User: A proline in a loop of this acetyltransferase from bacteria has a tyrosine, a leucine and a phenylalanine from an antibody's light chain gathered around it. Can mutations improve the interface?
Target: MFDRSIRYHCVKEGELVIGSHTHVGAGTHVCARQSVLIGDNVLIAEHVTIRDQDHIFGPGLVTARSGFATAPIVIGNNVWCGAKVTVTKGVSIGDNAVIGANSVVTKDIPSEVVAAGNPAAVIREITSSNP
Starting antibody Fv: VH: QVQLQQSGADLVRPGASVKLSCTASGFTLTDTYVHWVKQRPEQGLEWIGRIYPEYGFIKYAPKFQDKATLTADTSSNTAYLQLSSLTSEDTAVYYCGRFSRYISWGQGTTLTVSS VL: DIVMTQSQKLMSTSVGDRVSITCKASQINRLTLAWYQQKPGQSPKPLIYLASFRATGVPDRFTGSGSGTDFTLTINNVQSDDLADYFCLQGLNGRLTFGAGTKLELK

Predicted structure:
């Protein structure tokens, strides 16, 4: 099943793994220069950006010609990633986490929590099902 | 760059309680889980539990639910493991660890329970 | 609970050899699979995370591999400084479990 509005960009040496029963919504971009690993039973909503790379920048550097820094991204099993979320390089999102829509995830998110915001922060632990 | 500094070795009598500490430097405990593990020479590593210090989220391994109490003090950037009703089975090295991509461990605290 | 099995408790080797240490998980586990080195009296040091990525400062003669439930730590060109215990670790659902460890010693 292919949604042509989803963009996967895996460079020659990069790795992109998407687990079983995982859904990726329309307009989502997944960019893997080094590694993006997405687990099983993940719900990635529409217009999400997952990118394991940043341009290198600094004093005396021309950013466009200085290459990339990479760090692998992991999205654990049974994660729900809301619409318009951005996940930056090196982030691990723990199993069973929920990421609120429009969040920018720049730090690791532990398992079994709800996180949201820009930058995303833990709001609460998931201790029971919602009704 | 980041470090977990654990309290020093302790020698305690059976039946007592002990409170082990784990202080973070270079990062804040308010944005990570702190895990605690027990290591005995012939039995390897056992997970005790975890705490998320900012909100006090705690999970214990079933074996340790009645033995261990995890707490934290965010103002001192310190997590604690309290062990109660000590027996010789509690003689071990105890590690705290925080997860970022992988777990970074403190230096360990040796606890000896002896009469 | 996810069981991590290291069937090799002790391995003897020589400097310059290639050694492979195995770990089997009771469930698919690459997303949290890590390898640690521990020397006597020291805390575990991270070697490999996500089954195959080296932690900061780890020499490239240490490599991790595996898929599904079967994972391998390979040490190429073994050095005397590599004599230690080696553990695998997994953290699915925020619960840690560990292999029993494999001790590497010189012949």
């Amino acid at each position: 099943m292919f949604d042509r509005s989803i963009r996967y960009h895996c460079v020659k040496e990069g790795e992109l793994v998407i687990g079983s029963h995982t859904h990726v919504g329309a307009g989502t971009h997944v960019c893997a220069r080094q590694s993006v690993l997405i687990g099983d039973n993940v719900l990635i909503a529409e217009h999400v950006t997952i990118r394991d790379q940043d341009h290198i920048f600094g004093p005396g550097l021309v950013t466009a010609r200085s290459g990339f820094a990479t760090a692998p991204i992991v999205i654990g099993n049974n994660v729900w990633c809301g619409a318009k979320v951005t996940v930056t390089k090196g982030v691990s999102i723990g199993d069973n986490a929920v990421i609120g829509a429009n969040s920018v995830v720049t730090k690791d998110i532990p398992s079994e929590v709800v996180a949201a915001g820009n930058p995303a922060a833990v709001i609460r632990e998931i201790t029971s099902s919602n009704p | 760059q980041v470090q977990l500094q654990q309290s020093g070795a302790d020698l305690v009598r059976p039946g007592a309680s002990v409170k082990l500490s784990c202080t973070a430097s270079g990062f804040t405990l308010t944005d990570t889980y702190v895990h605690w593990v027990k290591q005995r020479p012939e039995q390897g590593l056992e997970w005790i539990g975890r705490i998320y210090p900012e909100y006090g989220f705690i999970k214990y391994a079933p074996k340790f639910q009645d033995k261990a109490t995890l707490t934290a003090d965010t103002s001192s950037n310190t997590a604690y493991l309290q062990l109660s009703s000590l027996t010789s089975e509690d003689t071990a090295v105890y590690y705290c660890g925080r997860f970022s991509r992988y777990i970074s461990w403190g230096q360990g605290t040796t606890l000896t329970v002896s009469s | 609970d996810i069981v991590m099995t290291q069937s090799q408790k002790l391995m003897s080797t020589s400097v310059g050899d290639r050694v492979s240490i195995t770990c089997k998980a009771s469930q698919i586990n690459r997303l949290t699979l890590a390898w640690y080195q521990q020397k006597p009296g020291q805390s575990p040091k991270p070697l490999i995370y996500l089954a195959s990525f080296r932690a900061t400062g780890v020499p490239d003669r240490f490599t991790g591999s595996g898929s599904g439930t079967d994972f391998t730590l390979t040490i190429n060109n073994v050095q005397s400084d590599d004599l230690a215990d080696y553990f695998c670790l997994q953290g699915l659902n925020g619960r840690l479990t560990f292999g029993a460890g494999t001790k590497l010693e010189l012949k």

Reply: The structures and binding effects, however believable, are computed and not measured. Numbering is sequential along each chain. That proline is the target's Pro72, beside Leu37 and Val74, while the heavy chain covers the target's Pro110 and Val122. Each step is compared with the baseline, the best design so far.

User: Verdict on heavy D31F/Y55E with light L50F?

Reply: Predicted to be very detrimental, with no reliable pose. The mutations remove heavy Asp31's salt bridge to target Lys107, replace heavy Tyr55 on target Val122, and enlarge light Leu50 against target Pro72 and Val74. Any could be responsible.

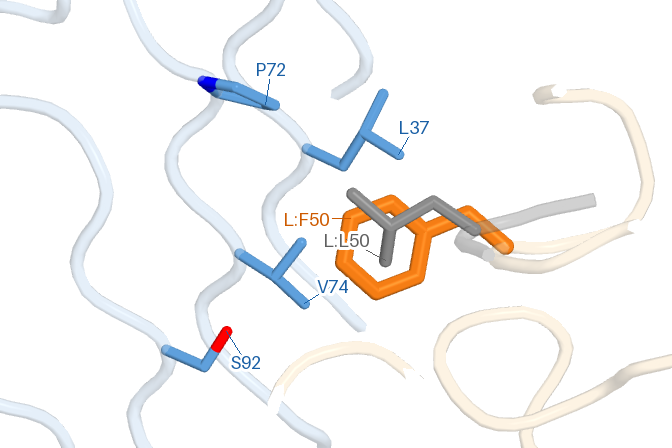
Light L50F near target Leu37, Pro72 and Val74, with the old side chain gray, the new one orange and the target's residues blue. Throughout, dashed lines are the polar contacts of just the one model drawn; the description keeps to bonds found in a majority of the models.

User: Should I expect heavy F57Y/R101M to boost binding?

Reply: No, the prediction hardly changes, so the baseline stays. Heavy Tyr57 gains a hydrogen bond to target Glu125's backbone but gives up phenylalanine's packing on Val113 and Val122. Heavy Met101 rests on target Pro72 and Ser92, where arginine only grazed the surface. Gains and losses may cancel.

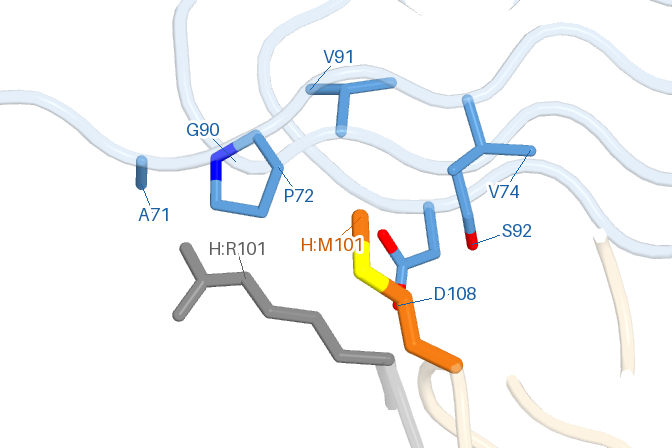
Heavy R101M near target Pro72, Ser92 and Asp108.

User: With heavy F99P and light L92W, would the binder hold on more firmly?

Reply: No, far less firmly in the model, which finds no dependable pose. Heavy Phe99 only brushed target Asp108, and light Leu92 target Asn77 and Asp95, so lost contacts explain little. Proline may distort its loop, or tryptophan may be too bulky.

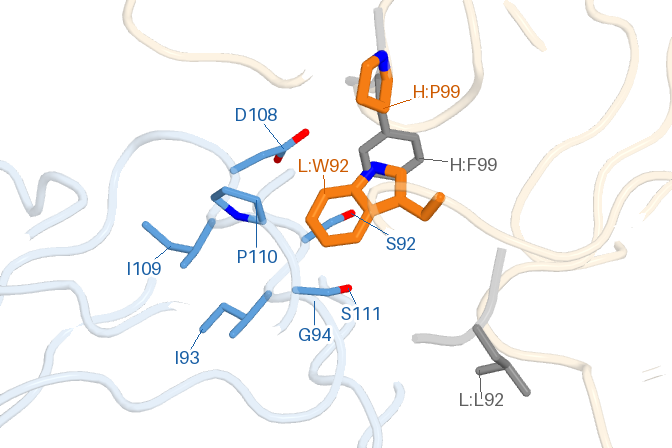
Light L92W and heavy F99P, laid onto the baseline pose, near target Ser92, Asp108 and Pro110.

User: If the light S52K/L92S variant were made, would it lose grip?

Reply: No, its predicted grip tightens, and it becomes the baseline. Light Ser52 had no lasting contact, whereas lysine forms a salt bridge with target Glu15. Light Ser92, smaller and more polar than leucine, just skims target Asp95. The charge pair is a plausible cause, but neither mutation is tested alone.

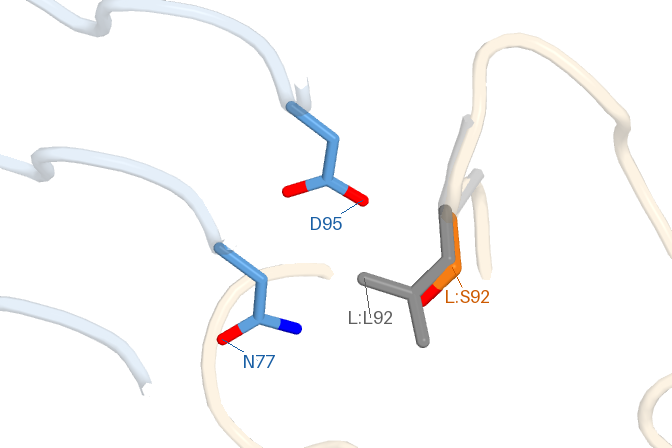
Light L92S near target Asn77 and Asp95.

User: Verdict on heavy Y33S with light L50F/F53H?

Reply: Strongly detrimental, as predicted by the model. Heavy Ser33 loses tyrosine's contacts with target Pro110 and Ser111. Light His53 hydrogen-bonds to target Ser35 but no longer covers Pro72, while light Phe50 adds target Leu37. Heavy Arg50 also loses target Glu112, and heavy Tyr52 and Tyr55 loosen from target Val122. Reduced cover on both prolines may be the cost.

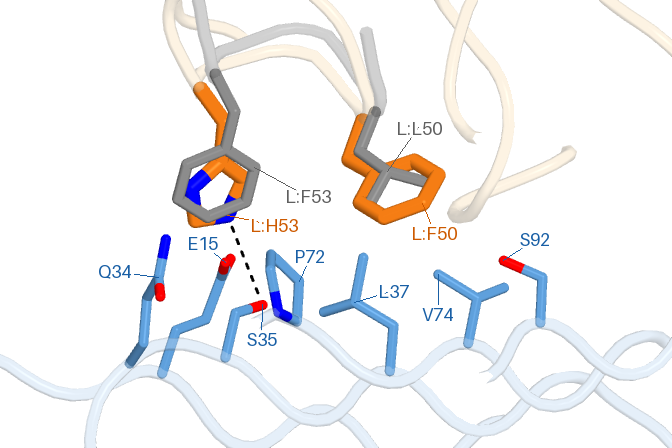
Light L50F/F53H near target Ser35, Leu37, Pro72 and Val74.

User: Should I expect heavy Y33V/Y55K with light L31F to boost binding?

Reply: Yes, a boost is predicted, and all three carry forward. Light Phe31 keeps leucine's contacts with target Leu37 and Val74 and extends to Val17, Ile38 and Gly39, a largely nonpolar patch that seems to suit a broad ring. Heavy Val33 and Lys55 still lie against target Pro110 and Val122, without the tyrosines' backbone hydrogen bonds.

Salt bridges shift too: light Arg30 moves from target Glu15 to Asp40, heavy Lys59 gains target Glu125, and heavy Arg50 loses target Glu112. No single mutation can take the credit.

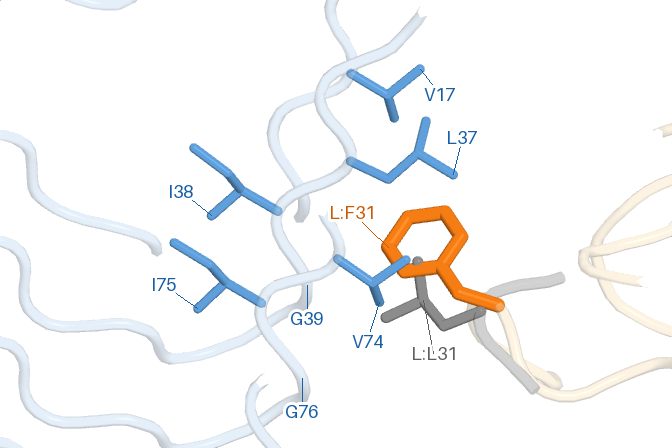
Light L31F near target Val17, Leu37, Ile38, Gly39 and Val74.

User: With heavy F57M and light R30Y, would it hold on more firmly?

Reply: No, less firmly, according to the prediction. Light Tyr30 only grazes target Val17, losing arginine's packing on Asn77 and salt bridge to Asp40. Heavy Met57 keeps most of phenylalanine's contacts but not target Arg124. A new hydrogen bond from light Ser92 to target Asp95 apparently cannot compensate.

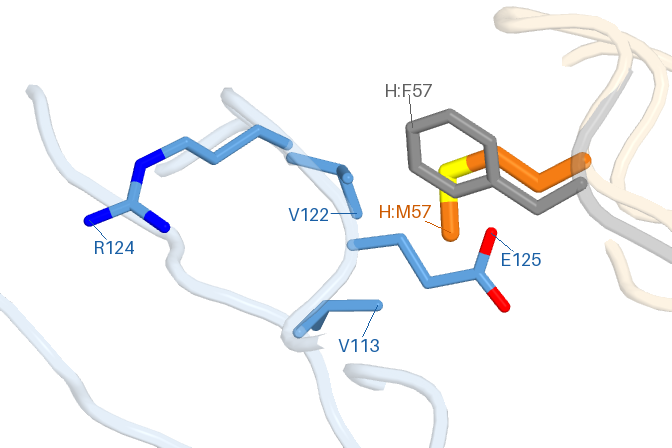
Heavy F57M near target Val113, Val122, Arg124 and Glu125.

User: Would a variant with heavy F57Y/I58L and light S92D lose grip?

Reply: Yes, its modelled grip loosens greatly. Heavy Tyr57 keeps its packing and adds a hydrogen bond to target Glu125's backbone, while heavy Leu58 stays as peripheral as isoleucine. Light Asp92, however, puts negative charge where serine skimmed target Asp95. Repulsion could explain why neighboring light Asn93 loses its hydrogen bonds to target Asp95 and Asn96. Heavy Lys59's bridge to target Glu125 also goes.

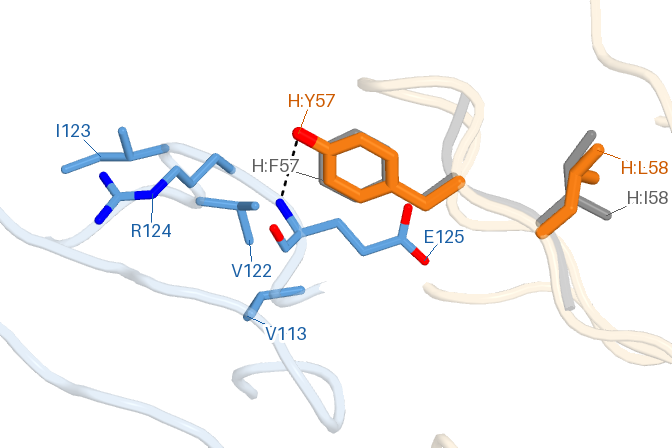
Heavy F57Y/I58L near target Val122, Arg124 and Glu125.

User: Verdict on heavy R101K with light G94S?

Reply: Detrimental in the prediction. Heavy Lys101 loses arginine's faint contacts with target Ala71 and Asp108. Light Ser94 lacks glycine's backbone hydrogen bond to target Ser111, and light Asn93 again leaves target Asp95 and Asn96 for Pro110. Glycine may permit a loop shape that serine disfavors.

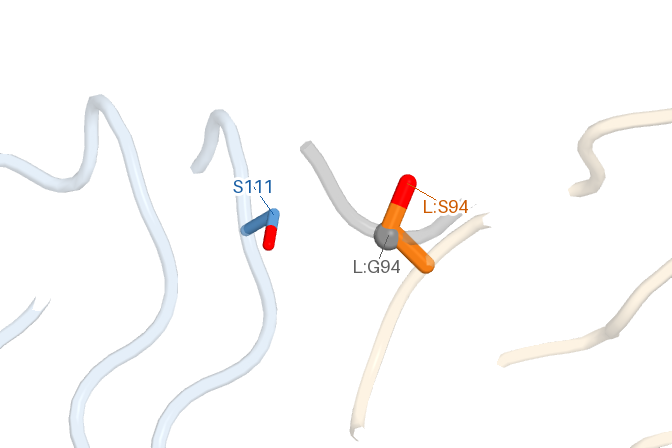
Light G94S near target Ser111.

User: Should I expect heavy Y52R with light F53L to boost binding?

Reply: No, expect a steep decline, with no trustworthy pose computed. Heavy Tyr52 lay on target Pro110 and Val122, and light Phe53 on target Ser35 and Pro72. Aromatic faces stack well on proline, and arginine and leucine may be poor substitutes.

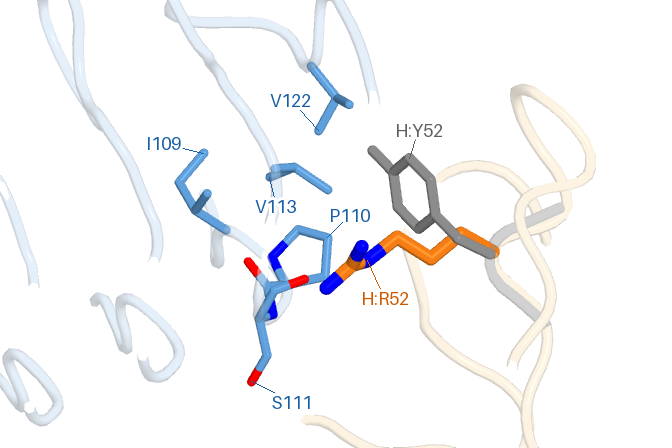
Heavy Y52R, laid onto the baseline pose, near target Pro110, Val113 and Val122.

User: With heavy F57P and light L50G, would it hold on more firmly?

Reply: No, much less firmly by prediction, and again no pose is convincing. Heavy Phe57 covered target Val113, Val122, Arg124 and Glu125, and light Leu50 covered target Leu37, Pro72 and Val74. Proline and glycine offer far less nonpolar surface and could also disturb the loops.

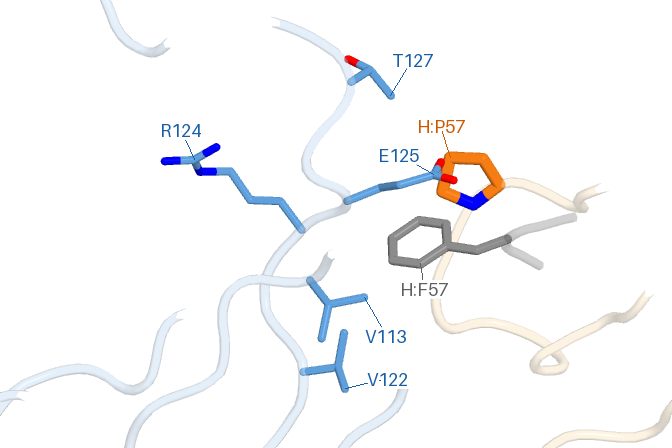
Heavy F57P, laid onto the baseline pose, near target Val113, Val122, Arg124 and Glu125.

User: If the heavy D31E/F57L variant were made, would it lose grip?

Reply: No, its computed grip stays about the same, and the baseline stands. Heavy Glu31 preserves the salt bridge to target Lys107. Heavy Leu57 packs only against target Glu125, which suggests that some of phenylalanine's coverage is dispensable.

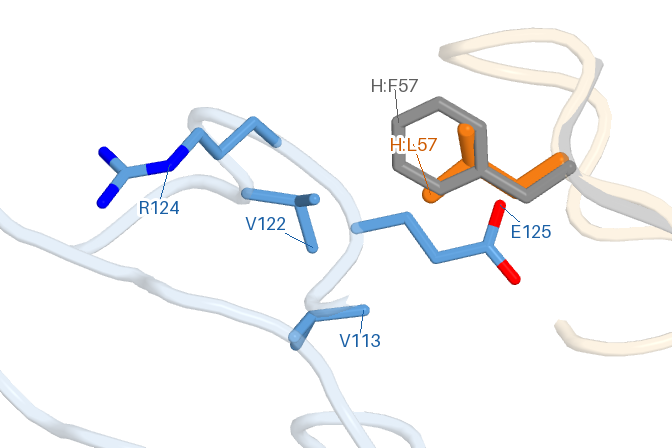
Heavy F57L near target Val113, Val122, Arg124 and Glu125.

User: Verdict on heavy T32H/I58T?

Reply: Predicted to be beneficial, so this is the new baseline. Heavy position 32 has no stable target contact before or after, and heavy position 58 still just brushes target Glu125. Heavy Asp31 gains packing on target Lys107, while heavy Phe57 loses target Val113 and heavy Lys59 its bridge to target Glu125. These contacts don't clearly explain the gain.

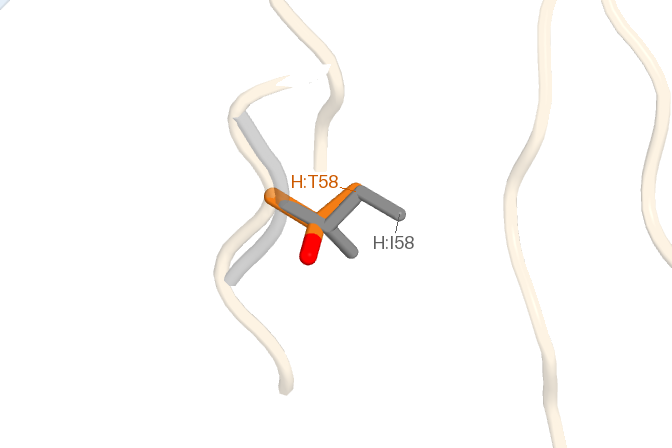
Heavy I58T, with no target residue close enough to be drawn.

User: Should I expect light R30L/A55H to boost binding?

Reply: No, a decline is predicted. Light Leu30 loses arginine's hold on target Asp40 and Asn77, and light His55, like alanine, makes no lasting contact. Light Asn93's hydrogen bonds vanish too. Heavy Ser100 and Arg101 gain hydrogen bonds to target Asp108 and Gly90, seemingly too little to offset this.

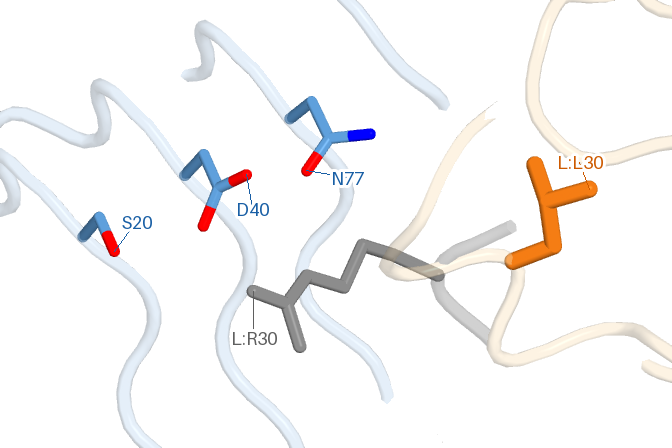
Light R30L near target Ser20, Asp40 and Asn77.

User: Which design comes out best?

Reply: The one with heavy T32H/Y33V/Y55K/I58T and light L31F/S52K/L92S. It is predicted to bind far better than the start, with a confidently modelled interface.
Final design: VH: QVQLQQSGADLVRPGASVKLSCTASGFTLTDHVVHWVKQRPEQGLEWIGRIYPEKGFTKYAPKFQDKATLTADTSSNTAYLQLSSLTSEDTAVYYCGRFSRYISWGQGTTLTVSS VL: DIVMTQSQKLMSTSVGDRVSITCKASQINRFTLAWYQQKPGQSPKPLIYLAKFRATGVPDRFTGSGSGTDFTLTINNVQSDDLADYFCLQGSNGRLTFGAGTKLELK

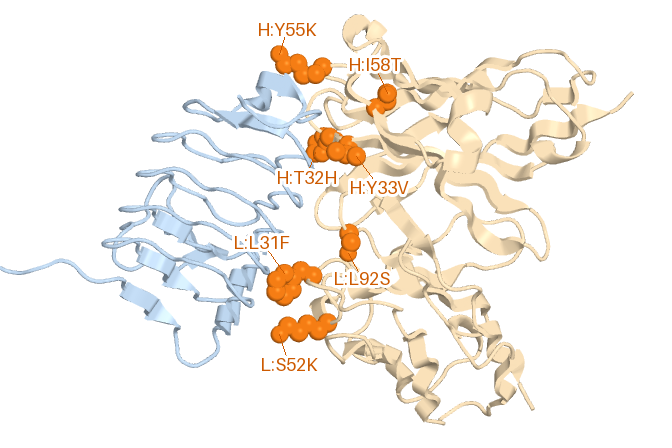
The whole final complex, target pale blue and binder pale orange, with side chains that differ from the start as orange spheres.

User: So what does this target want from a binder?

Reply: The predictions favor nonpolar cover ringed by matched charges. Light Phe31, Leu50 and Phe53 cover the target's Leu37, Val74 and Pro72 patch. Heavy Val33, Tyr52 and the aliphatic stem of Lys55 cover target Pro110 and Val122, beside a sizeable nonpolar residue at heavy 57.

Around them, positive light Arg30, light Lys52 and heavy Lys59 meet target Asp40, Glu15 and Glu112, and an acid at heavy 31 meets target Lys107. Light Asn93 hydrogen-bonds to target Asp95 and Asn96, flanked by small Ser92 and Gly94.

Though mutations only come in groups, the predictions argue against removing light Arg30's charge, replacing the rings at heavy 52 or light 53, resizing light Leu50, putting an acid or tryptophan at light 92, and introducing proline at heavy 57 or 99.